Designing a helical minibinder against an XdhC family protein

The target is an XdhC family protein from Anaerolineae, and the chain used here may be just one domain of it. The site spans the target's N-terminal helix, the neighbouring strands and some adjoining loop residues.

Target sequence: MQQIWERIAKLQATGQPAVLATIIATRGSTPRNVGTKMLVLSDGNIVGTLGGGCAEAEVWQAAMQVIKTKVPERLHLELIDDGTGLTTMICGGTMDVFVEPIAASVSRQSREASGDGG

The starting binder, a helical protein of 91 residues: HRREAKRILEELMEAMDRLRIARVSGDSEAGKVEAEARPLADRLAKMKDPRFSEVVRKFQEFVKTPGNPSEHSRIYIEAMVLFQELIEELQ

Backbone model:
């Protein structure tokens, strides 16, 4: 938990656009639980994982759009067993993922520079 | 003193994360999570430190905006970043 928020703070300080993806609901067997987070950076790099596979790729594509639109999206994903073994995934699970933009750094309101033109 | 505040901040941060998720998913648990989080914010407020007062104010702002989950990303992320920054300062 703290590691991802520390990374987000650094991204905001440097002004790099990014997107936060969070598993908000699951049904059946899933590789990760509700609350799991993944960052997608504007250069396409990923921090963290939602469990891999096609679902993660769909989230990545949605994140690259959200970086541009700045409009959060909720995805419903059906998980497909990728053949790695019984202990990693069971077919039929689903997850909902919320994908939201991380705004560029805005100083705490009380400490923002007064010279902001307005 | 510092260790207690850091512990409370970490618990409050976890509660805010659960509250955000419950609200975005439409989970009826949201009210229960909020009720569990409020005493943590109250304990910080009683320490009479301006940085903790700012954290409590951000928590209250986040709680007061339950409506459209998509519109509240900024408030949520700002609050979580503020919490993380303060936790790091209290190391």
């Amino acid at each position: 938990m703290q590691q991802i928020w520390e990374r987000i703070a650094k991204l905001q300080a440097t002004g790099q656009p990014a997107v936060l993806a969070t598993i908000i609901a699951t049904r059946g067997s899933t590789p990760r639980n509700v609350g799991t987070k993944m960052l997608v950076l504007s250069d396409g790099n990923i921090v963290g994982t939602l469990g891999g596979g096609c679902a993660e790729a769909e989230v990545w594509q949605a994140a690259m759009q959200v970086i541009k639109t700045k409009v959060p999206e909720r995805l419903h994903l059906e998980l497909i067993d990728d053949g790695t073994g019984l202990t990693t995934m069971i077919c039929g699970g689903t997850m909902d993922v919320f994908v939201e933009p991380i705004a560029a750094s805005v100083s705490r309101q009380s400490r923002e520079a007064s010279g902001d033109g307005g | 003193h510092r260790r207690e505040a850091k512990r409370i901040l970490e618990e409050l941060m976890e509660a805010m994360d659960r509250l955000r998720i419950a609200r975005v998913s439409g989970d009826s648990e949201a009210g229960k999570v909020e009720a569990e989080a409020r005493p943590l914010a109250d304990r910080l407020a009683k320490m009479k430190d301006p940085r903790f007062s700012e954290v409590v104010r951000k928590f209250q702002e986040f709680v007061k905006t339950p409506g459209n989950p998509s519109e509240h990303s900024r408030i949520y992320i700002e609050a979580m970043v503020l919490f993380q920054e303060l936790i790091e300062e209290l190391q």

All structures here are computed, and the effect of each edit comes from comparing predicted interfaces, so nothing has been measured.

The binder meets the target with its first and fourth helices. From the first, M13 lies against target W5, D17 and R20 form salt bridges with target K37 and E100, I21 contacts target T22, I24 and V34, and V24 rests on target F98. From the fourth, Y76, I77, M80 and Q84 gather around target W5, while S73 hydrogen bonds to target E100. Each variant is built on, and compared with, the best design so far, called the parent sequence. Edits always refer to binder residues.

The first variant, Q84A in the fourth helix, leaves predicted binding about the same. The glutamine lies across target Q2, W5 and E6, whereas the alanine has only a backbone hydrogen bond to Q2. Binder I87 moves into contact with Q2, and binder E88 loses touch with E6. These changes may offset one another, and the parent sequence keeps Q84.

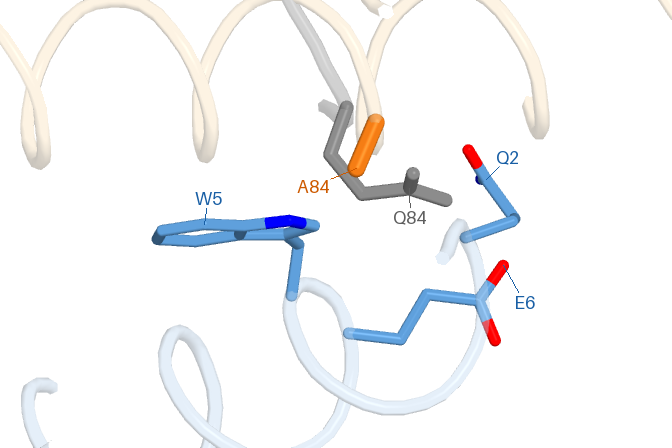
Q84A beside target Q2, W5 and E6, with the old side chain in gray, the new one in orange and target residues in blue. Throughout, dashed lines are the polar contacts of just the one model drawn; only those that persist from model to model count as bonds in the text.

With P69V, also in the fourth helix, the modelled interaction is essentially unchanged. Neither proline nor valine makes a lasting contact with the target, so there is little to gain or lose directly. The proline stays.

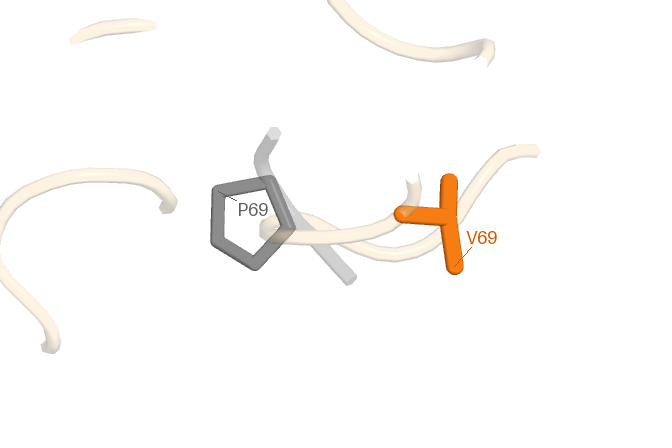
P69V, with the old binder laid onto the new pose and no target residue near enough to draw.

V24M, in the first helix, is predicted to bind about as well as the parent sequence. Methionine keeps the valine's contact with target F98, reaches target I24 and shows a backbone hydrogen bond to target R74. The patch evidently accepts a longer hydrophobic side chain without rewarding it, and valine is retained.

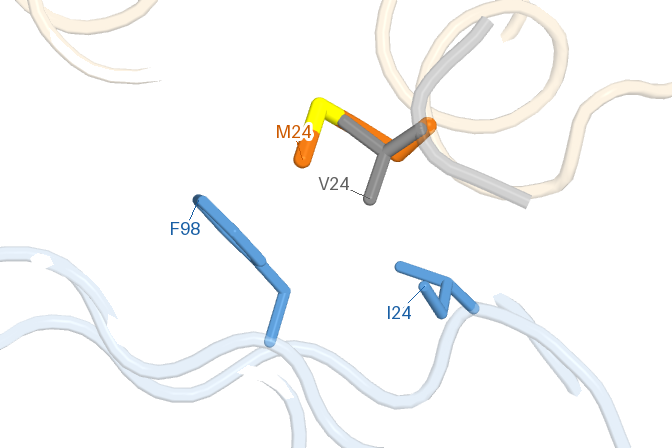
V24M with target I24 and F98.

E88A, near the end of the fourth helix, makes no real difference to predicted binding. The glutamate sits against target E6, an unpromising pairing of like charges, and alanine removes both the repulsion and the contact. Perhaps the two cancel, or solvent already screens the charges. The edit is not kept.

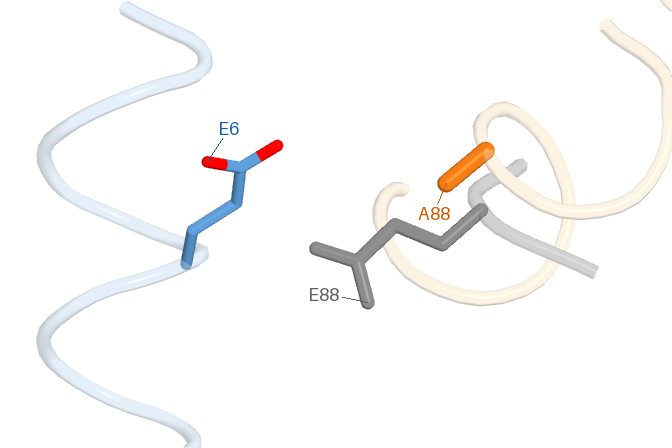
E88A with target E6.

The charge reversal E85K, on the same helix, also leaves the modelled interaction where it was. Glutamate and lysine alike only graze target A9, which has no charge to distinguish them. The parent sequence is unchanged.

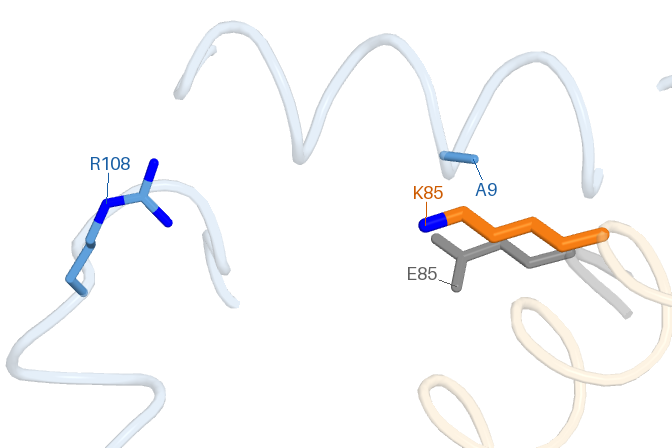
E85K with target A9 and R108.

Next come M80Q and E89Y together, both in the fourth helix, and predicted binding holds level. Glutamine lies against target W5 as the methionine does, while position 89 has no consistent target contact as either glutamate or tyrosine. The pair is tolerated, though the separate effects cannot be read from it, and neither edit is carried forward.

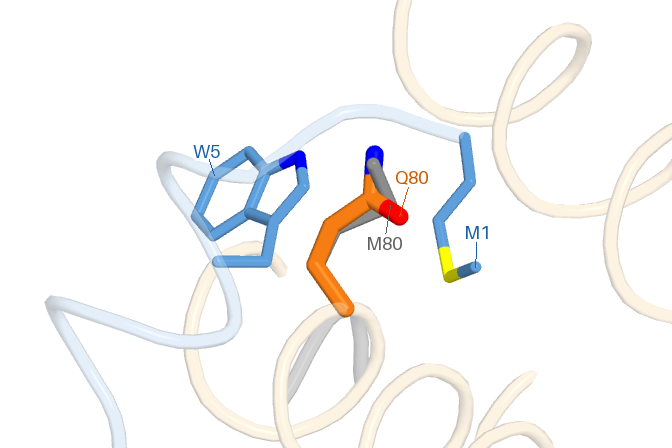
M80Q with target M1 and W5.

E10N, in the first helix, has no appreciable effect on the modelled interaction. The glutamate only brushes target Q2, and the shorter, neutral asparagine gives up that contact. So marginal a contact seems to contribute little, and E10 remains.

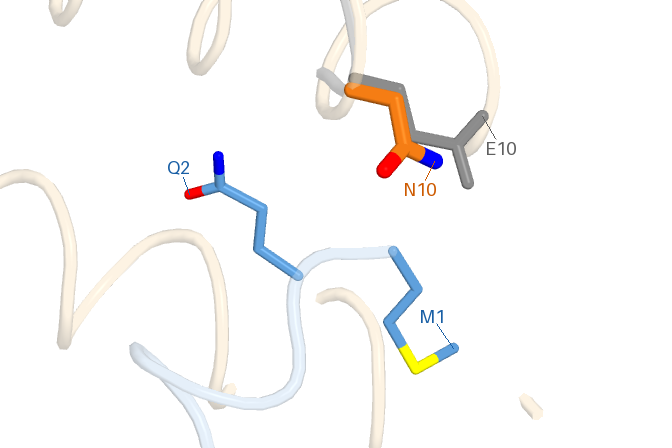
E10N with target M1 and Q2.

The variant combining I77L and M80F, in the middle of the fourth helix, is predicted to bind far worse. Isoleucine 77 touches both target W5 and I102, but leucine holds only I102. Phenylalanine at 80 still meets W5, yet binder Q84 loses target Q2 and E6, and binder D17 loses target M1. Both replacements are hydrophobic, so shape is the likely problem: shifted branching and a rigid ring may keep the target's helix from seating closely. The blame cannot be assigned to either edit alone, and both are dropped.

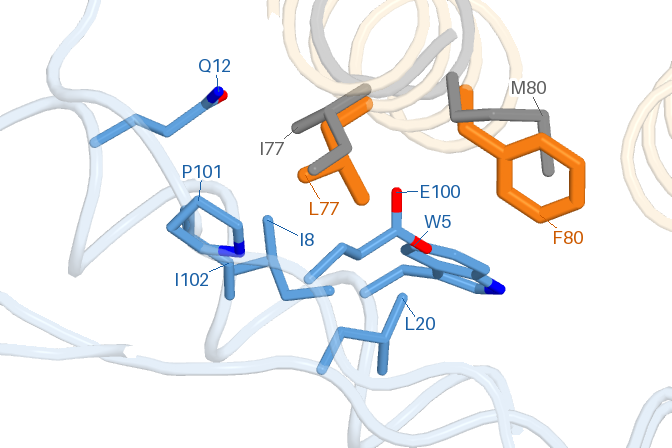
I77L and M80F with target W5, I8, Q12, L20, E100, P101 and I102.

With R20F, in the first helix, the modelled interaction gets stronger. Arginine forms a salt bridge with target E100, while phenylalanine lies against both E100 and target F98. An exposed salt bridge often yields little, because both partners are well solvated when apart. Covering an aromatic neighbour and the aliphatic part of the glutamate plausibly yields more. R20F enters the parent sequence.

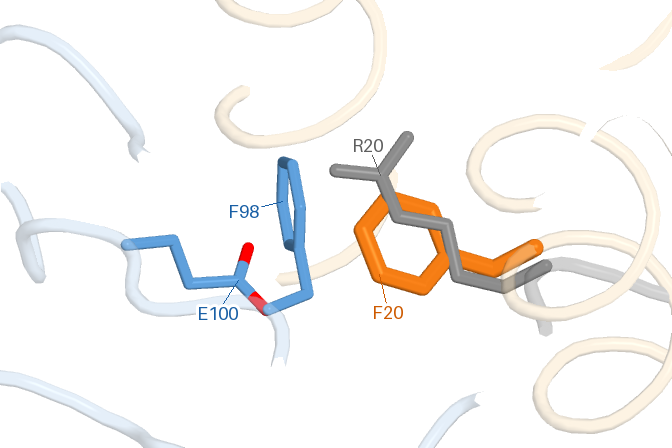
R20F with target F98 and E100.

M80Q, now alone and on the parent sequence carrying F20, makes predicted binding weaker. Both side chains contact target W5, so the contacts themselves do not explain the loss. A polar amide may be a poorer partner for the indole ring than methionine is. However, the same edit was neutral alongside E89Y in the earlier background, so any such penalty appears to depend on context. M80 stays.

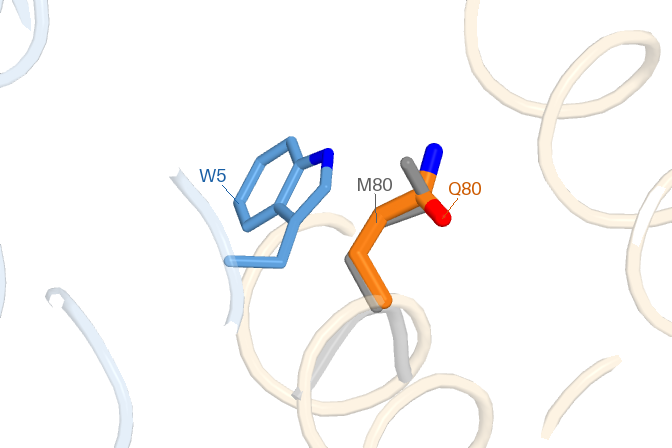
M80Q with target W5.

Pairing S25A in the first helix with S70R in the fourth leaves predicted binding much as it is. Alanine keeps the serine's contact with target I24, though the backbone hydrogen bond from position 25 to target R74 disappears. Arginine sits more fully against target P72 than serine 70 does, and binder E85 gains a salt bridge to target R108. These changes bring no net advantage, and neither edit is adopted.

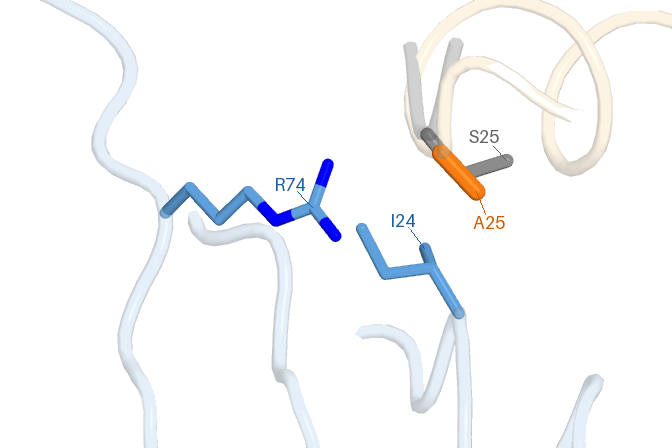
S25A with target I24 and R74.

The variant with M13Q in the first helix and E54M in the third is predicted to bind better. Methionine 13 rests on target W5, whereas glutamine only skims W5 and Q2. At position 54, a faint contact with target R108 is lost. Elsewhere, binder V81 gains a contact with target I8, which may mean that the fourth helix settles more closely against the target's helix. The contacts at the edited positions do not account for the gain, and neither edit can be credited separately. Both join the parent sequence.

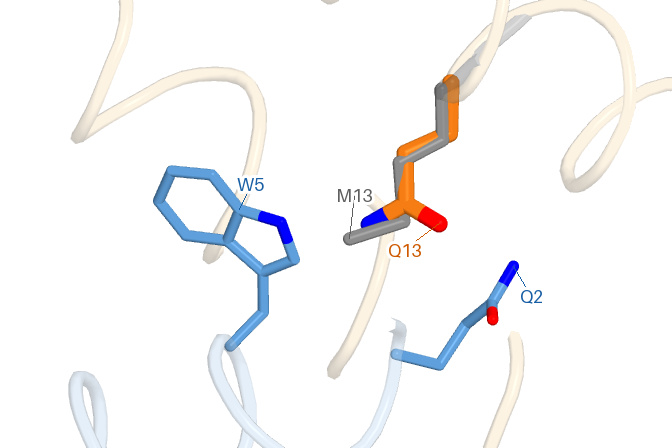
M13Q with target Q2 and W5.

When Q13L and S70R are made together, predicted binding is much weaker. Leucine loses the glutamine's light contacts with target Q2 and W5, so the added hydrophobic group finds no steady partner. Serine 70 just reaches the target loop of K70, V71 and P72, and the arginine hydrogen bonds to the backbone of that lysine. The new bond is clearly no guarantee of a better interface, although this variant alone cannot say which edit does the harm. Both are discarded.

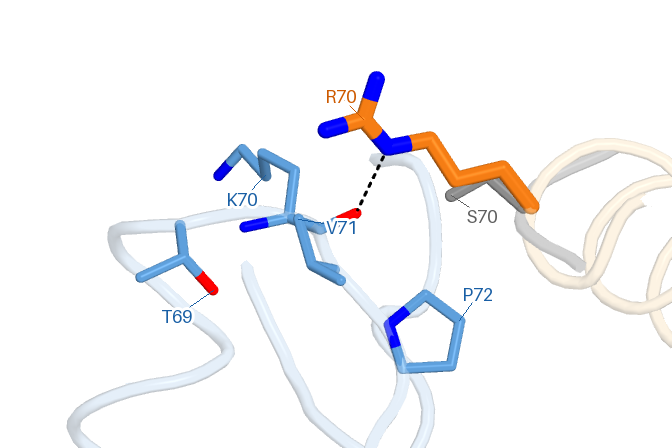
S70R with target T69, K70, V71 and P72.

S70R by itself is predicted to bind worse. The arginine extends along target T69, K70, V71 and P72 but, like the serine, touches the loop only lightly. A long cationic side chain near a lysine may cost more than it returns, though it was tolerated with S25A in an earlier background. The loss is smaller than with Q13L included, which suggests that leucine 13 adds a penalty in that pair. The parent sequence keeps S70.

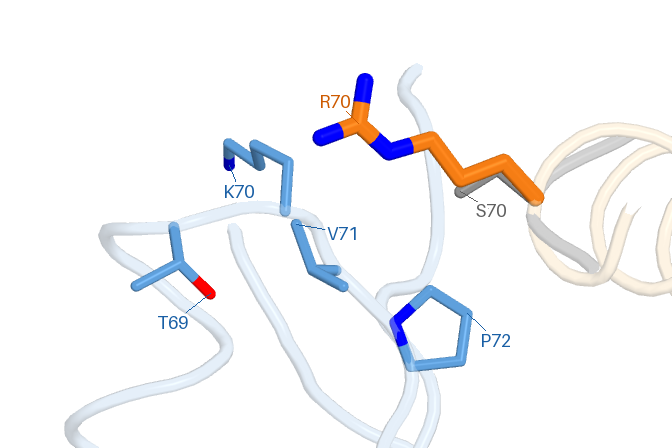
S70R with target T69, K70, V71 and P72.

For S25A alone, the modelled interaction hardly moves. Serine and alanine both lie against target I24, so the hydroxyl appears dispensable and either small residue fits. Serine is retained.

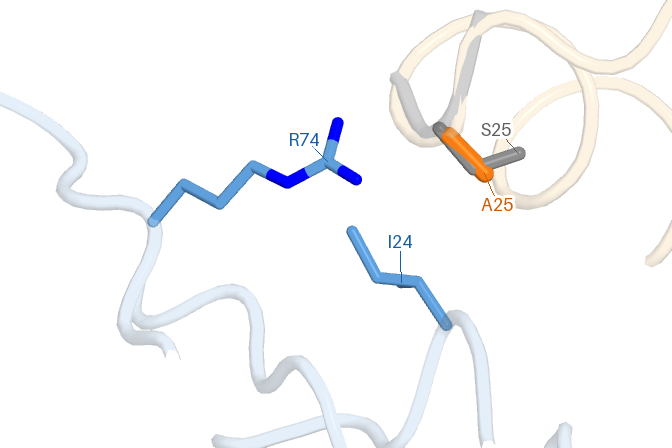
S25A with target I24 and R74.

With D17Y, in the first helix, the modelled interaction gets far weaker. The aspartate's salt bridge to target K37 is gone, and the tyrosine instead lies on target G35 and hydrogen bonds to its backbone. Binder Y76 also loses its hydrogen bond to K37, and binder I21 loses contact with target T22. The short carboxylate probably holds the lysine where both binder helices can engage it, while the bulky ring disturbs the nearby fit. Unlike at position 20, trading a salt bridge for an aromatic ring is costly here, and D17 stays.

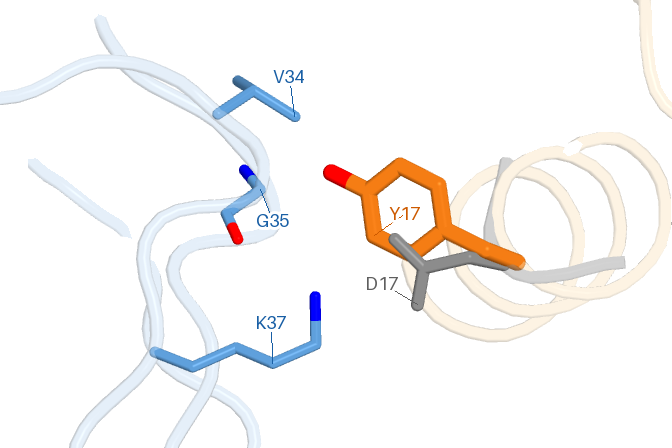
D17Y with target V34, G35 and K37.

I21T, one turn further along the first helix, is predicted to bind much worse. Isoleucine covers target T22 and I24, but threonine reaches only I24, and a closer contact between binder S70 and target P72 does not make up for it. Threonine keeps the beta branch but is shorter and polar, so the likely cause is lost nonpolar coverage of the target's strand. I21 is kept.

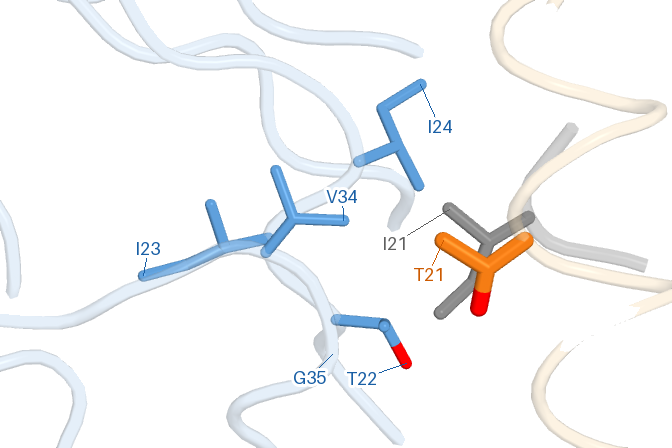
I21T with target T22, I23, I24, V34 and G35.

The best design overall carries M13Q, R20F and E54M. It is predicted to bind better than the starting binder, and its interface is modelled with confidence.

Final sequence: HRREAKRILEELQEAMDRLFIARVSGDSEAGKVEAEARPLADRLAKMKDPRFSMVVRKFQEFVKTPGNPSEHSRIYIEAMVLFQELIEELQ

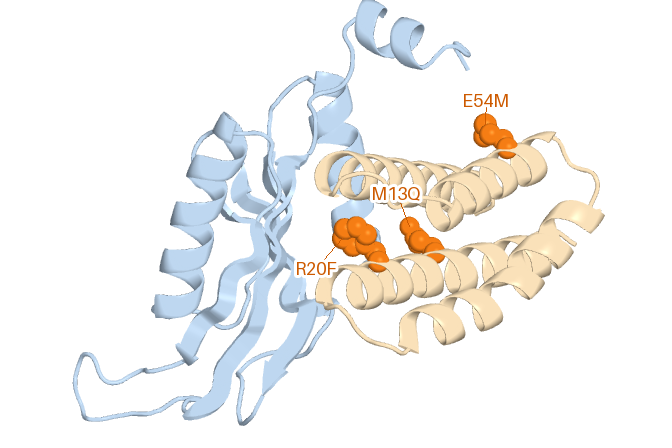
The whole final complex, with the target in pale blue, the binder in pale orange and the side chains that differ from the start as orange spheres.

The predictions favor a binder that covers two neighbouring patches. Over the target's strands, they favor an aromatic ring at binder position 20 against F98 and E100, isoleucine at 21 over T22 and I24, a hydrophobic residue at 24, and a small one such as serine or alanine at 25. Between the patches, target K37 is best served by aspartate at 17, with binder Y76 supplying a hydrogen bond. Binder S73 hydrogen bonds to target E100, though neither S73 nor Y76 was varied. On the target's helix, W5 is the centre, surrounded by binder Y76, I77, M80 and Q84, with binder V81 against target I8 and A9. Isoleucine at 77 and methionine at 80 are the safest choices there, and glutamine at 13 with methionine at 54 is favored as a pair.

The predictions argue against tyrosine at 17, threonine at 21, and leucine at 77 combined with phenylalanine at 80. Glutamine at 80 and arginine at 70 are neutral at best, and the latter does especially poorly with leucine at 13. The edits tried at binder positions 10, 69, 84, 85 and 88 change little, so the modelled interface depends mainly on a close nonpolar fit over both patches and on the polar contacts to target K37.